The target was a TonB-dependent receptor domain-containing protein from Paracoccus.

Target sequence: SNGIMAYASLSTSFSPNLGFVYDDASDTSGSPADPTQSTQREIGMKYAPQGTNLLFSAALFDIDQRDGVVLDASTGVNRQRQLDLNSRGLELEAQANWDNGWGVIASYAHQRVKIEKGATGTEGNELSATPNDTLSLWAKYDIRNGPLEGVGLGAGLRYVGESYGDDSNSITNDARTFVDLSVSYDLPQVPGVRMQLNVKNVFDQEKTTCTSGYCYRDEGRVWSASLSRRF

Starting minibinder sequence: GPAAERTVRLVYDEDRGLLTLTVTYRSLDPDEPRYEQEVFYFRDPDRPDPDDPDARPFLLRIEVEFDGDRVRARFYDDDGRVLVVEI

Backbone model:
């Protein structure tokens, strides 16, 4: 009627695993890995009002995963073990395009991934390197008239919220925001040729992200330029 | 419509002092899929390699020529070599 659709779903999945899992360092023989099983419950809506180019969706989800496989290097060799996780949260997505050359796409996710069954001292904690909030925005503007016709401009923002850096939840990764820019030009004298310049992480923010107790520096500013032709 | 696409792409990683040049061809014909890629690496002279401070090559000059409906790019390194790509 007004472009709104609502849904509910329940799905299950089953993934066989190869190899063996080990209870602790004294277990030298291990046992075959159990299959990973997942159950996802979701409710959501989509909204595409008539007479517009607007698309919007929202979803609430709850995912139980049993016997997920992780590598455990604590004994000096890589060994598999399995854990149970629960993930629940909210996802939002929106996009709009207008006839005047503007376009916007946005997404937001809020989630919490908890360890339901795992190593001693980690149960009830958040899984490492799983940010609670993520947001991305991208806006473009294509110039359609005048001396700059054929120029495309773009700007975007990527927000990554706080997360823990270990499964004991003793290390924290700070929230961070990155800004990206883009410019392109379709050459009028040589049809099918496009020039493009992109800059990712314009302000050269150099944050550190830790996962499972190991810390790595995020990628810094990256420039790219391209010249392409379709023929 | 168009049957193919050729792309010349430069990516500069400031942290590594590394410039990567990629020349890509891909077929746009769904009946004859084809993808080819060549990758070339250049060092930033302002970011010397701590393990080899004399590491080369460096990219010195890029020339782009428009000749009628032809587009040609030339990449000159510090050893006098020239890479020529027709787009």
């Amino acid at each position: 009627s007004n472009g709104i659709m609502a849904y509910a779903s329940l799905s299950t999945s089953f993934s066989p695993n190869l190899g063996f899992v080990y209870d602790d360092a004294s277990d030298t023989s291990g046992s075959p890995a159990d299959p990973t099983q997942s159950t996802q419950r979701e409710i959501g809506m989509k909204y595409a009002p008539q007479g517009t180019n607007l698309l919007f969706s929202a979803a609430l989800f709850d995912i139980d995963q049993r016997d997920g496989v992780v590598l455990d290097a604590s004994t000096g060799v890589n060994r598999q073990r399995q854990l149970d996780l629960n993930s629940r949260g909210l996802e939002l997505e929106a996009q709009a395009n207008w006839d005047n050359g503007w376009g916007v796409i946005a997404s937001y996710a809020h989630q919490r991934v908890k360890i339901e069954k795992g190593a001693t001292g980690t149960e009830g904690n958040e899984l490492s390197a799983t940010p609670n909030d993520t947001l991305s925005l991208w806006a473009k503007y294509d110039i359609r008239n005048g001396p700059l016709e054929g120029v495309g401009l773009g700007a975007g923002l990527r927000y990554v919220g706080e997360s823990y850096g270990d499964d004991s939840n003793s290390i924290t990764n700070d929230a961070r925001t990155f800004v990206d820019l883009s410019v392109s030009y379709d050459l009028p004298q040589v049809p099918g040729v496009r020039m493009q310049l992109n800059v990712k992480n314009v302000f050269d923010q150099e944050k550190t992200t830790c996962t499972s107790g190991y810390c790595y520096r995020d990628e810094g500013r990256v420039w790219s330029a391209s010249l392409s032709r379709r023929f | 419509g168009p049957a193919a696409e050729r792309t010349v792409r430069l990516v500069y990683d400031e942290d590594r002092g590394l410039l990567t040049l990629t020349v890509t061809y891909r077929s746009l014909d769904p009946d004859e899929p084809r993808y080819e890629q060549e990758v070339f690496y250049f060092r930033d002279p302002d970011r010397p390699d701590p393990d080899d401070p004399d590491a080369r090559p460096f990219l010195l000059r890029i020339e782009v020529e428009f000749d009628g409906d032809r587009v040609r790019a030339r990449f000159y390194d510090d050893d006098g070599r020239v890479l020529v790509v027709e787009i």

All structures and binding effects described here were predicted by computer, and none should be taken as an experimental result.

## Design 1: E32D and I87L

The starting binder was the first template, meaning the best design so far. Its Glu32 sat in a loop with no lasting target contact. Ile87, its last residue, lay against the target's Leu227 and Arg229 and made a backbone hydrogen bond to Arg229.

Introducing E32D and I87L gave an improvement in predicted binding, and both swaps entered the template. Asp32 stayed clear of the target. Leu87 touched the same residues as before, without the hydrogen bond in this model, and the binder's Arg6 now rested against the target's Phe231. Leucine may have fitted beside Leu227 more comfortably, but neither swap was tested alone.

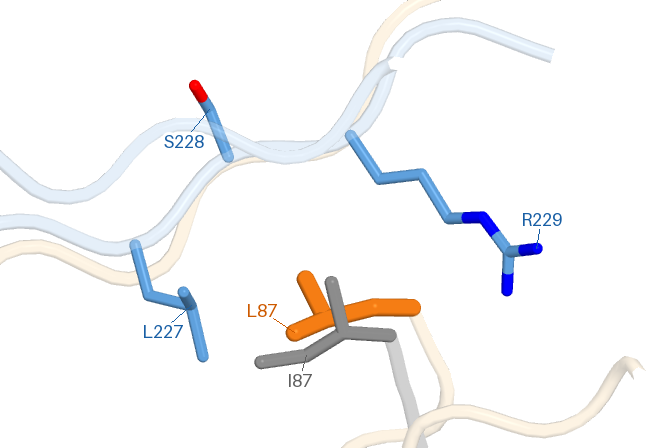
Position 87 (I87L) near the target's Leu227, Ser228 and Arg229, with the old side chain gray, the new one orange and target residues blue. Only one of the repeated predictions is pictured each time, with dashes for its possible hydrogen bonds; the description keeps to bonds found in a majority of the models.

## Design 2: L10F and V11E

Both positions lay in the binder's first strand, which paired with the target's last strand. Leu10 made a backbone hydrogen bond with the target's Ala225, and Val11 touched its Ser224.

This variant was expected to bind far less tightly than the template and was dropped. It had no reliable docked structure, so its contacts were unknown. A bulky ring at 10, or the trade of a strand-favoring valine for a charged glutamate at 11, could have disturbed the pairing.

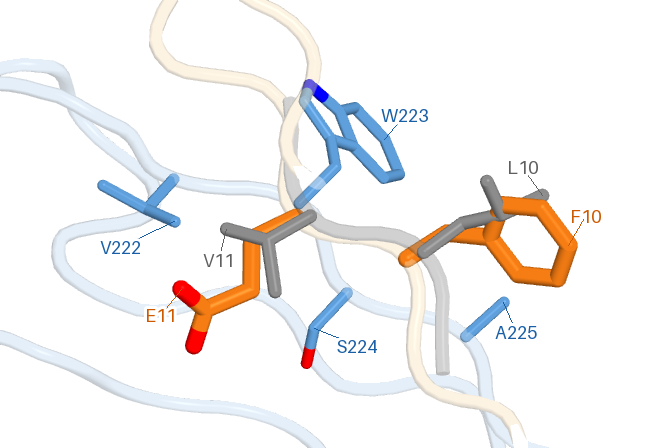
L10F and V11E beside the target's Val222, Trp223, Ser224 and Ala225.

## Design 3: P50A and E86D

The binder's Pro50 was in a loop and Glu86 in its sixth strand. Neither made regular contact with the target.

The predicted result: essentially no change in binding, so the template stayed. Both new residues also remained off the interface, which probably explained the tolerance. Elsewhere, the binder's Glu14 settled against the target's Arg221, with no evident benefit.

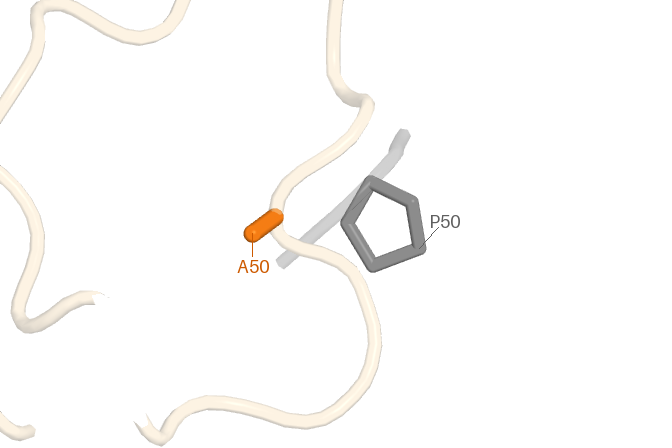
P50A, with no target residue near enough to show.

## Design 4: R6E and E14V

The binder's Arg6 paired its backbone with the target's Arg229 and touched Phe231. Glu14, in the loop after the first strand, formed a salt bridge with the target's Arg221. It also lay against Trp223 and hydrogen-bonded to it, though the like-charged Asp204 was close.

Together, the swaps brought a steep decline in predicted binding and were discarded. No dependable model of the complex emerged. Valine could supply neither the salt bridge nor a side-chain hydrogen bond, a plausible cost, but the charge reversal at 6 may also have mattered.

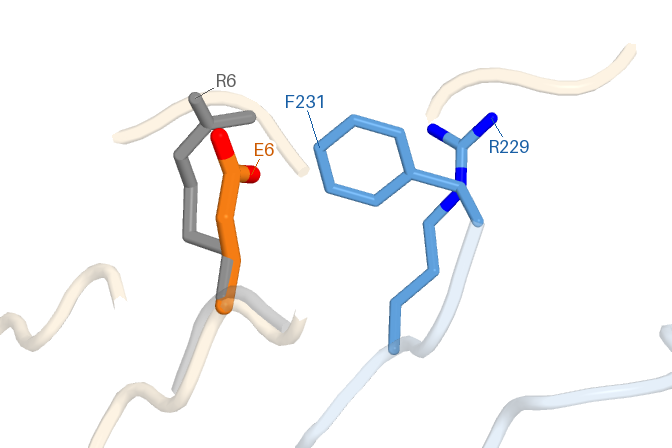
R6E next to the target's Arg229 and Phe231.

## Design 5: L19F and D46N

Leu19 belonged to the binder's second strand and Asp46 to a loop. Neither touched the target consistently.

The variant was predicted to bind more tightly than the template and replaced it, carrying both swaps forward. Phe19 and Asn46 made no lasting target contacts either. The binder's Glu14 gained packing against the target's Arg221, while its Phe66 lost touch with Val190 and its Val71 with Arg229. These shifts did not explain the gain, since the same Glu14 contact had appeared in design 3 without one.

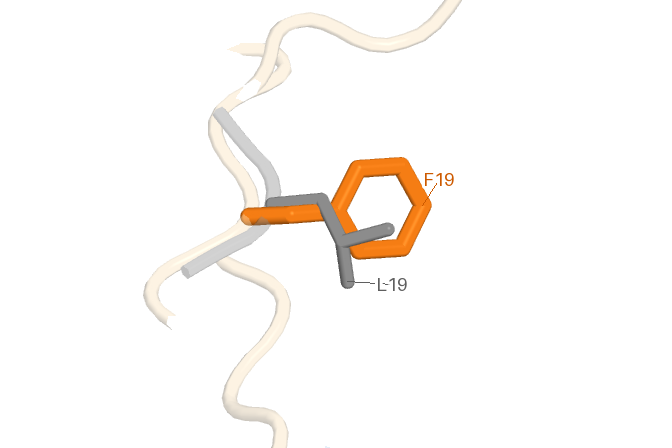
L19F, with no target residue within drawing range.

## Design 6: D13S and E14D

The binder's Asp13 ended the first strand near a like charge, the target's Glu219. Glu14 held the target's Arg221 and Trp223 as before, and now also had a backbone hydrogen bond with Arg221.

The computed verdict: a much worse binder, which was not kept. It could not be placed on the target with confidence. Serine should have eased the repulsion at 13, and aspartate kept the charge at 14, but the shorter side chain may have failed to reach Arg221 and Trp223 together. A cost from losing Asp13 could not be excluded.

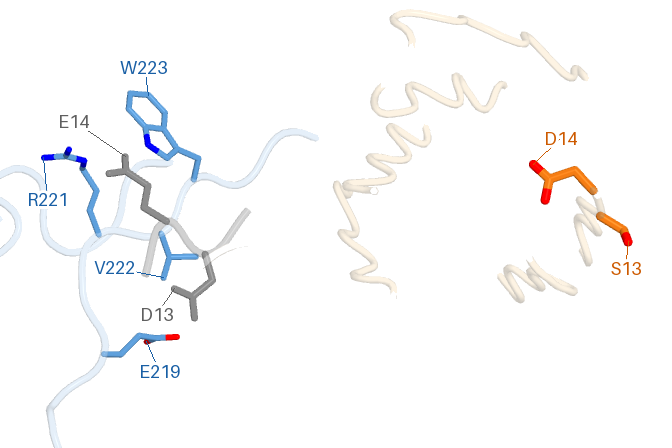
D13S and E14D laid onto the template's pose, near the target's Glu219, Arg221, Val222 and Trp223.

## Design 7: E5D and L87E

Glu5, in the binder's first strand, lay along the target's Arg230 and formed a salt bridge with it. The binder's Leu87 rested on the target's Leu227 and Arg229.

With these swaps, predicted binding fell sharply, and the template was retained. The model found no convincing arrangement for the complex. Aspartate may have been too short to engage Arg230 well, while glutamate at 87 would have put a charge where a hydrophobic side chain had covered Leu227.

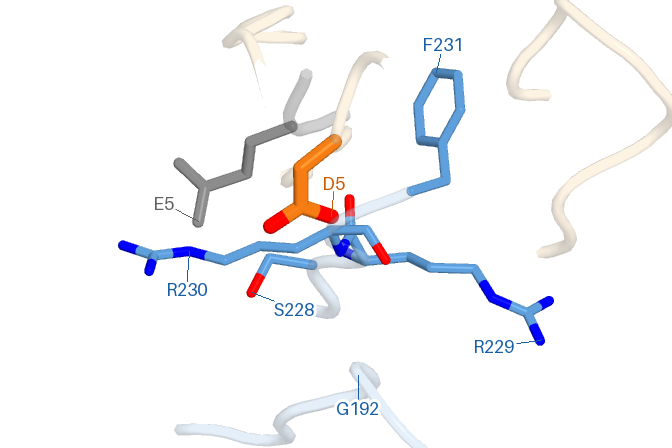
E5D laid onto the template's pose, with the target's Ser228, Arg229, Arg230 and Phe231 among the residues shown.

## Design 8: L10F and L87D

The binder's Leu10 was paired by its backbone to the target's Ala225, and Leu87 sat against the target's Leu227 and Arg229.

Modelled binding was far weaker than the template's, so neither swap survived. Again there was no trustworthy pose. Both acids tried at 87 had now fared badly despite the positive Arg229 nearby, suggesting that hydrophobic contact mattered more there. However, Phe10 had already appeared in a poor design and could have accounted for this one.

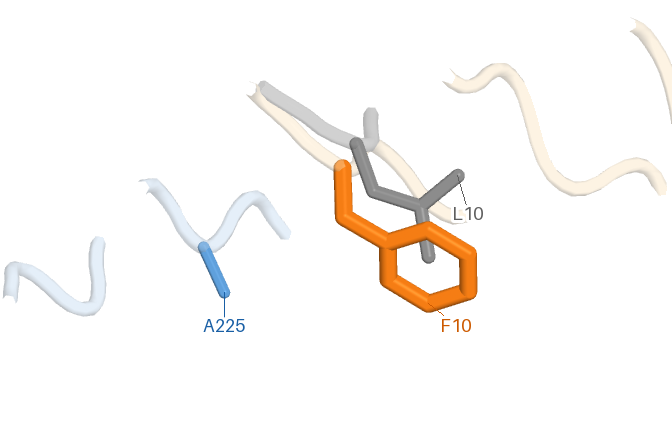
L10F beside the target's Ala225.

## Design 9: R6Y and R70Y

The binder's Arg6 had its backbone bond to the target's Arg229 and its contact with Phe231. Arg70, in the binder's fifth strand, only grazed Arg229.

The prediction: a far worse binder, also set aside. Tyr6 preserved both contacts of the old arginine, and Tyr70 made no lasting contact. The binder's Ala4 and Tyr25, however, no longer packed against the target's Phe231. The new ring at 6 may have crowded them away, although the swap at 70 could have contributed.

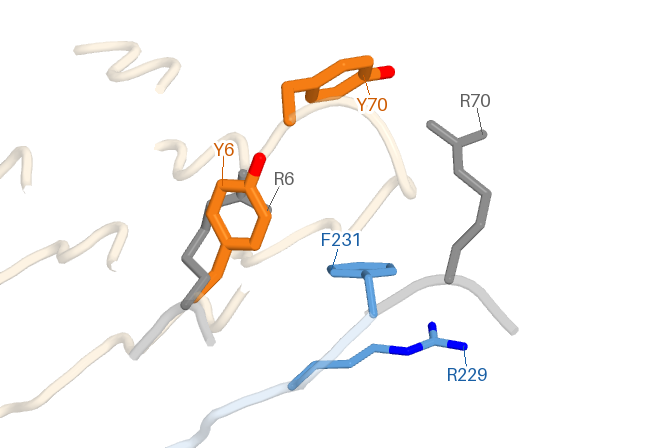
R6Y and R70Y with the target's Arg229 and Phe231.

## Design 10: L10F and L28A

The binder's Leu10 hydrogen-bonded through its backbone to the target's Ala225. Leu28, in a binder loop, leaned on the target's Arg230.

Making both swaps produced a large drop in predicted binding, and the template stood. The binding mode was too uncertain to read. Alanine would have offered Arg230 less surface, but phenylalanine at 10 had now fared badly with three different partners, making it the stronger suspect.

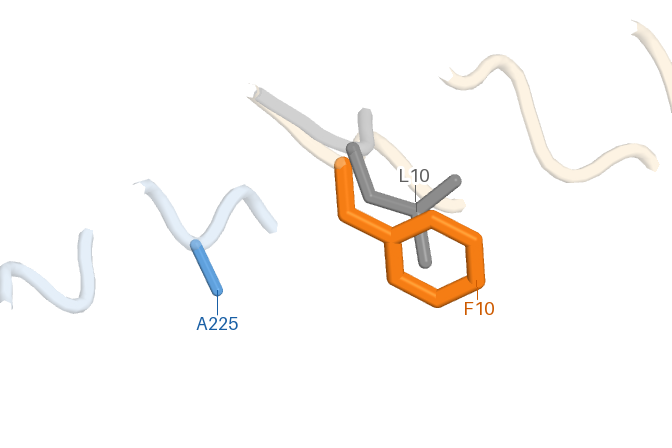
Position 10 (L10F) and the target's Ala225.

## Design 11: D15A and R81N

Asp15, in the loop after the binder's first strand, hydrogen-bonded to the backbone of the target's Gly220 and sat near its acidic Asp204 and Glu206. Arg81, in the binder's sixth strand, had no stable target contact.

This variant was expected to bind more tightly and became the template, with both swaps kept. Ala15 only brushed Glu206, and Asn81 stayed off the interface. Removing a negative charge from an acidic neighborhood probably outweighed the lost hydrogen bond, though a contribution from R81N remained possible.

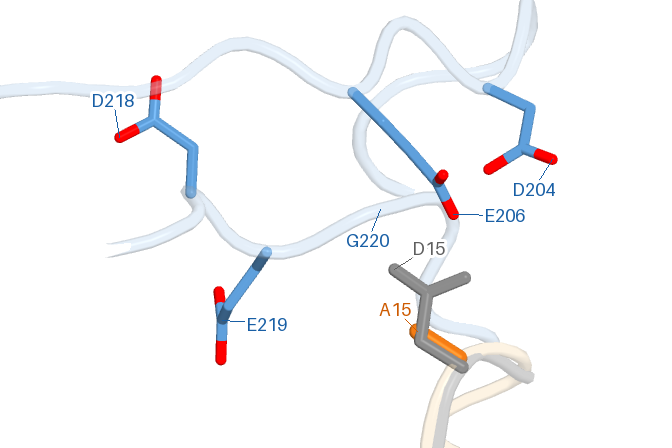
D15A near the target's Asp204, Glu206, Asp218, Glu219 and Gly220.

## Design 12: E5Y and R70K

The binder's Glu5 packed against the target's Arg230 and formed a salt bridge with it, while Arg70 just reached the target's Arg229.

The modelled outcome: much weaker binding, and no change of template. Tyr5 still lay against Arg230 but made no salt bridge, and Lys70 grazed Arg229 as arginine had. The binder's N-terminus also rearranged. Pro2 left the target's Arg230 and Phe231, and Ala3 lost its backbone bond with Phe231 while gaining contact with Arg230. The binder's Thr7 gained a hydrogen bond to Ser228. Since R70K was conservative, the missing salt bridge and frayed strand end seemed the likelier cause.

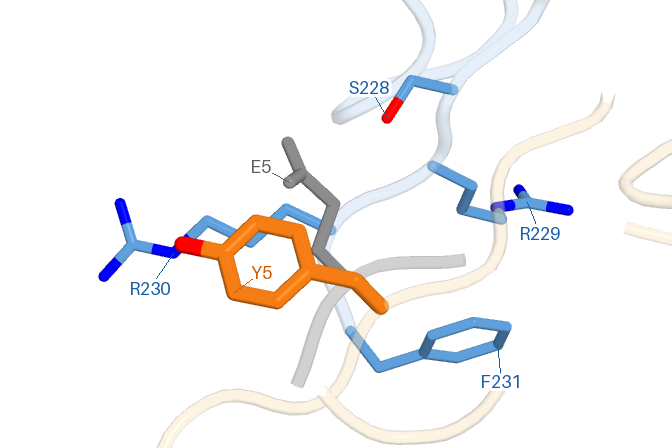
E5Y alongside the target's Ser228, Arg229, Arg230 and Phe231.

## Design 13: V8T and L10M

In the middle of the binder's first strand, Val8 and Leu10 made backbone hydrogen bonds with the target's Leu227 and Ala225, respectively.

The pair caused a marked decline in predicted binding and was not adopted. Both backbone bonds survived, the binder's Thr7 gained a hydrogen bond to the target's Ser228, and Arg6 touched Phe231 but came near the like-charged Arg229. Farther off, the binder's Phe66, Asp69 and Val71 lost their contacts with the target's Leu187, Arg229 and Leu227, respectively. A more polar threonine or a more flexible methionine may have unsettled the hydrophobic packing that held those residues in place.

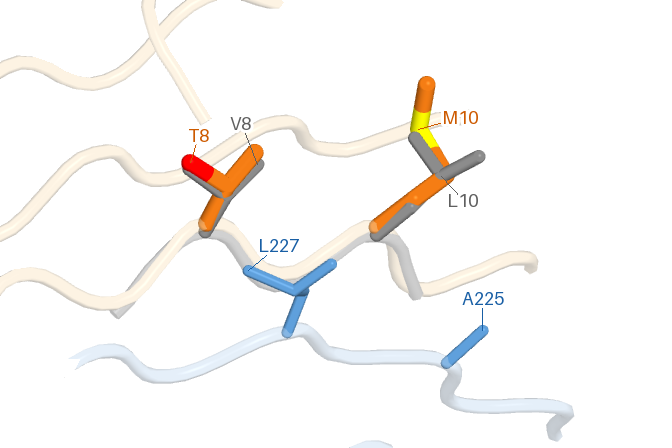
V8T and L10M opposite the target's Ala225 and Leu227.

## Design 14: L10E and F66V

The binder's Leu10 was paired with the target's Ala225. Phe66, in the binder's fourth strand, reached Leu187 in a target loop.

The variant was predicted to bind much less tightly than the template and was rejected. No credible docked model was obtained. Valine may have been too small to reach Leu187. Glutamate also joined phenylalanine and methionine among the poor showings at 10, hinting that both leucine's shape and its hydrophobicity mattered.

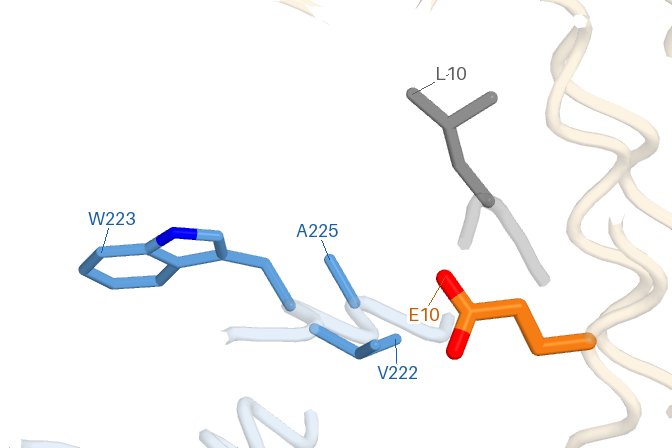
L10E laid onto the template's pose, near the target's Val222, Trp223 and Ala225.

## Design 15: R6K and Y25W

The binder's Arg6 made its backbone bond with the target's Arg229. Tyr25, in the binder's second strand, rested against the target's Phe231.

The computed effect: about the same binding, so the template was unchanged. Lys6 kept the backbone bond, and its long, positive side chain was apparently an adequate stand-in for arginine. Trp25 made no regular target contact, suggesting that the Tyr25 contact with Phe231 was dispensable here.

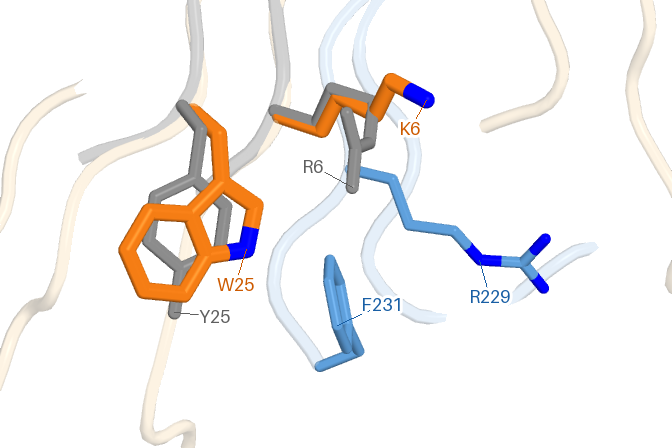
R6K and Y25W near the target's Arg229 and Phe231.

## Design 16: E5L and V11A

The binder's Glu5 was salt-bridged to and packed against the target's Arg230. Val11 made only glancing contact with the target's Val222, Trp223 and Ser224.

These swaps led to a severe fall in predicted binding and were left behind. The binder's position on the target was unresolved. Leucine could not form the salt bridge, consistent with the poor results for tyrosine and the shorter aspartate. Alanine, which favors strands less than valine does, may have added to the loss.

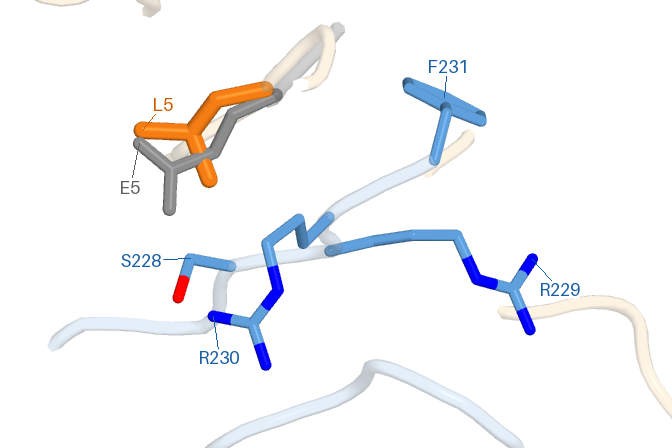
E5L beside the target's Ser228, Arg229, Arg230 and Phe231.

## Design 17: R6D and E14Y

The binder's Arg6 was paired with the target's Arg229. Glu14 held the target's Arg221 through a salt bridge and a backbone bond, hydrogen-bonded to Trp223 and packed against both.

Expected binding was far weaker than the template's, and the swaps were dropped. With no reliable structure, the cause was uncertain. Tyrosine lacked the charge to pair with Arg221, and aspartate is a poor strand former. As in design 4, an acid at 6 came with the loss of Glu14, so their effects could not be separated.

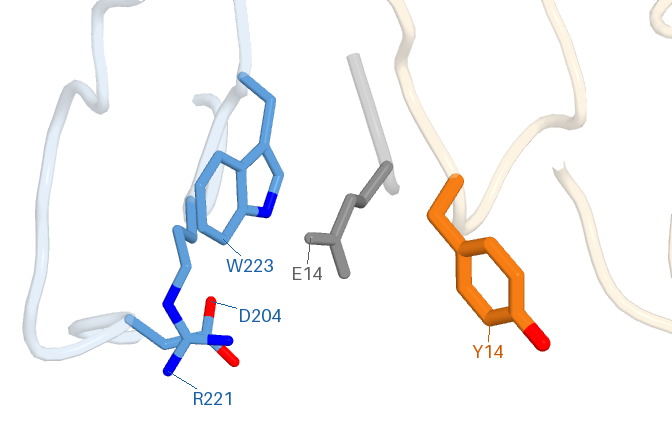
E14Y near the target's Asp204, Arg221 and Trp223.

## The best design and what the target wants

Design 11 was the best overall, carrying D15A, L19F, E32D, D46N, R81N and I87L. It was predicted to bind far better than the starting binder, with a confidently modelled interface.

Final sequence: GPAAERTVRLVYDEARGLFTLTVTYRSLDPDDPRYEQEVFYFRDPNRPDPDDPDARPFLLRIEVEFDGDRVRARFYDDDGNVLVVEL

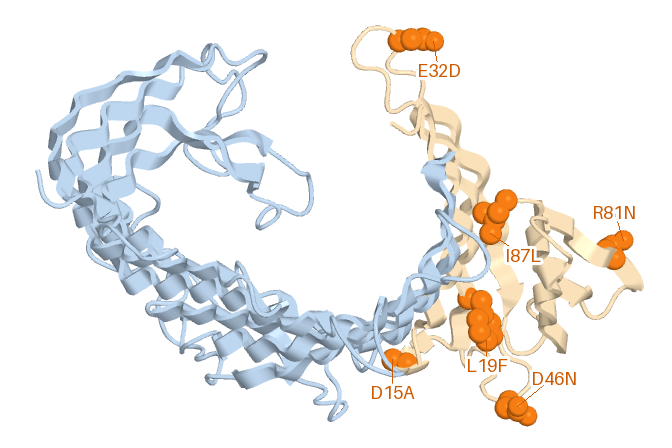
The whole final complex, with the target pale blue, the binder pale orange and the side chains that differ from the start as orange spheres.

The predictions favored a binder whose first strand, from about Ala3 to Glu14, paired with the target from Phe231 back to Arg221. They favored a glutamate near each end, with Glu5 meeting the target's Arg230 and Glu14 meeting its Arg221 and Trp223. Charge alone seemed insufficient, since designs with aspartate at either position scored poorly. Between them, the binder did best with Val8, Leu10, Val11 and a long, positive arginine or lysine at 6.

Around that strand, the predictions favored hydrophobic side chains: the binder's Leu87 and Val71 against the target's Leu227, and its Phe66 against Leu187. A small, neutral residue suited position 15, beside the target's Asp204 and Glu206. They argued against acids at binder positions 6, 15 and 87, tyrosine at 6, and the replacements tried for Glu5, Leu10 and Glu14. Because every design combined two swaps, each of these preferences remained an inference.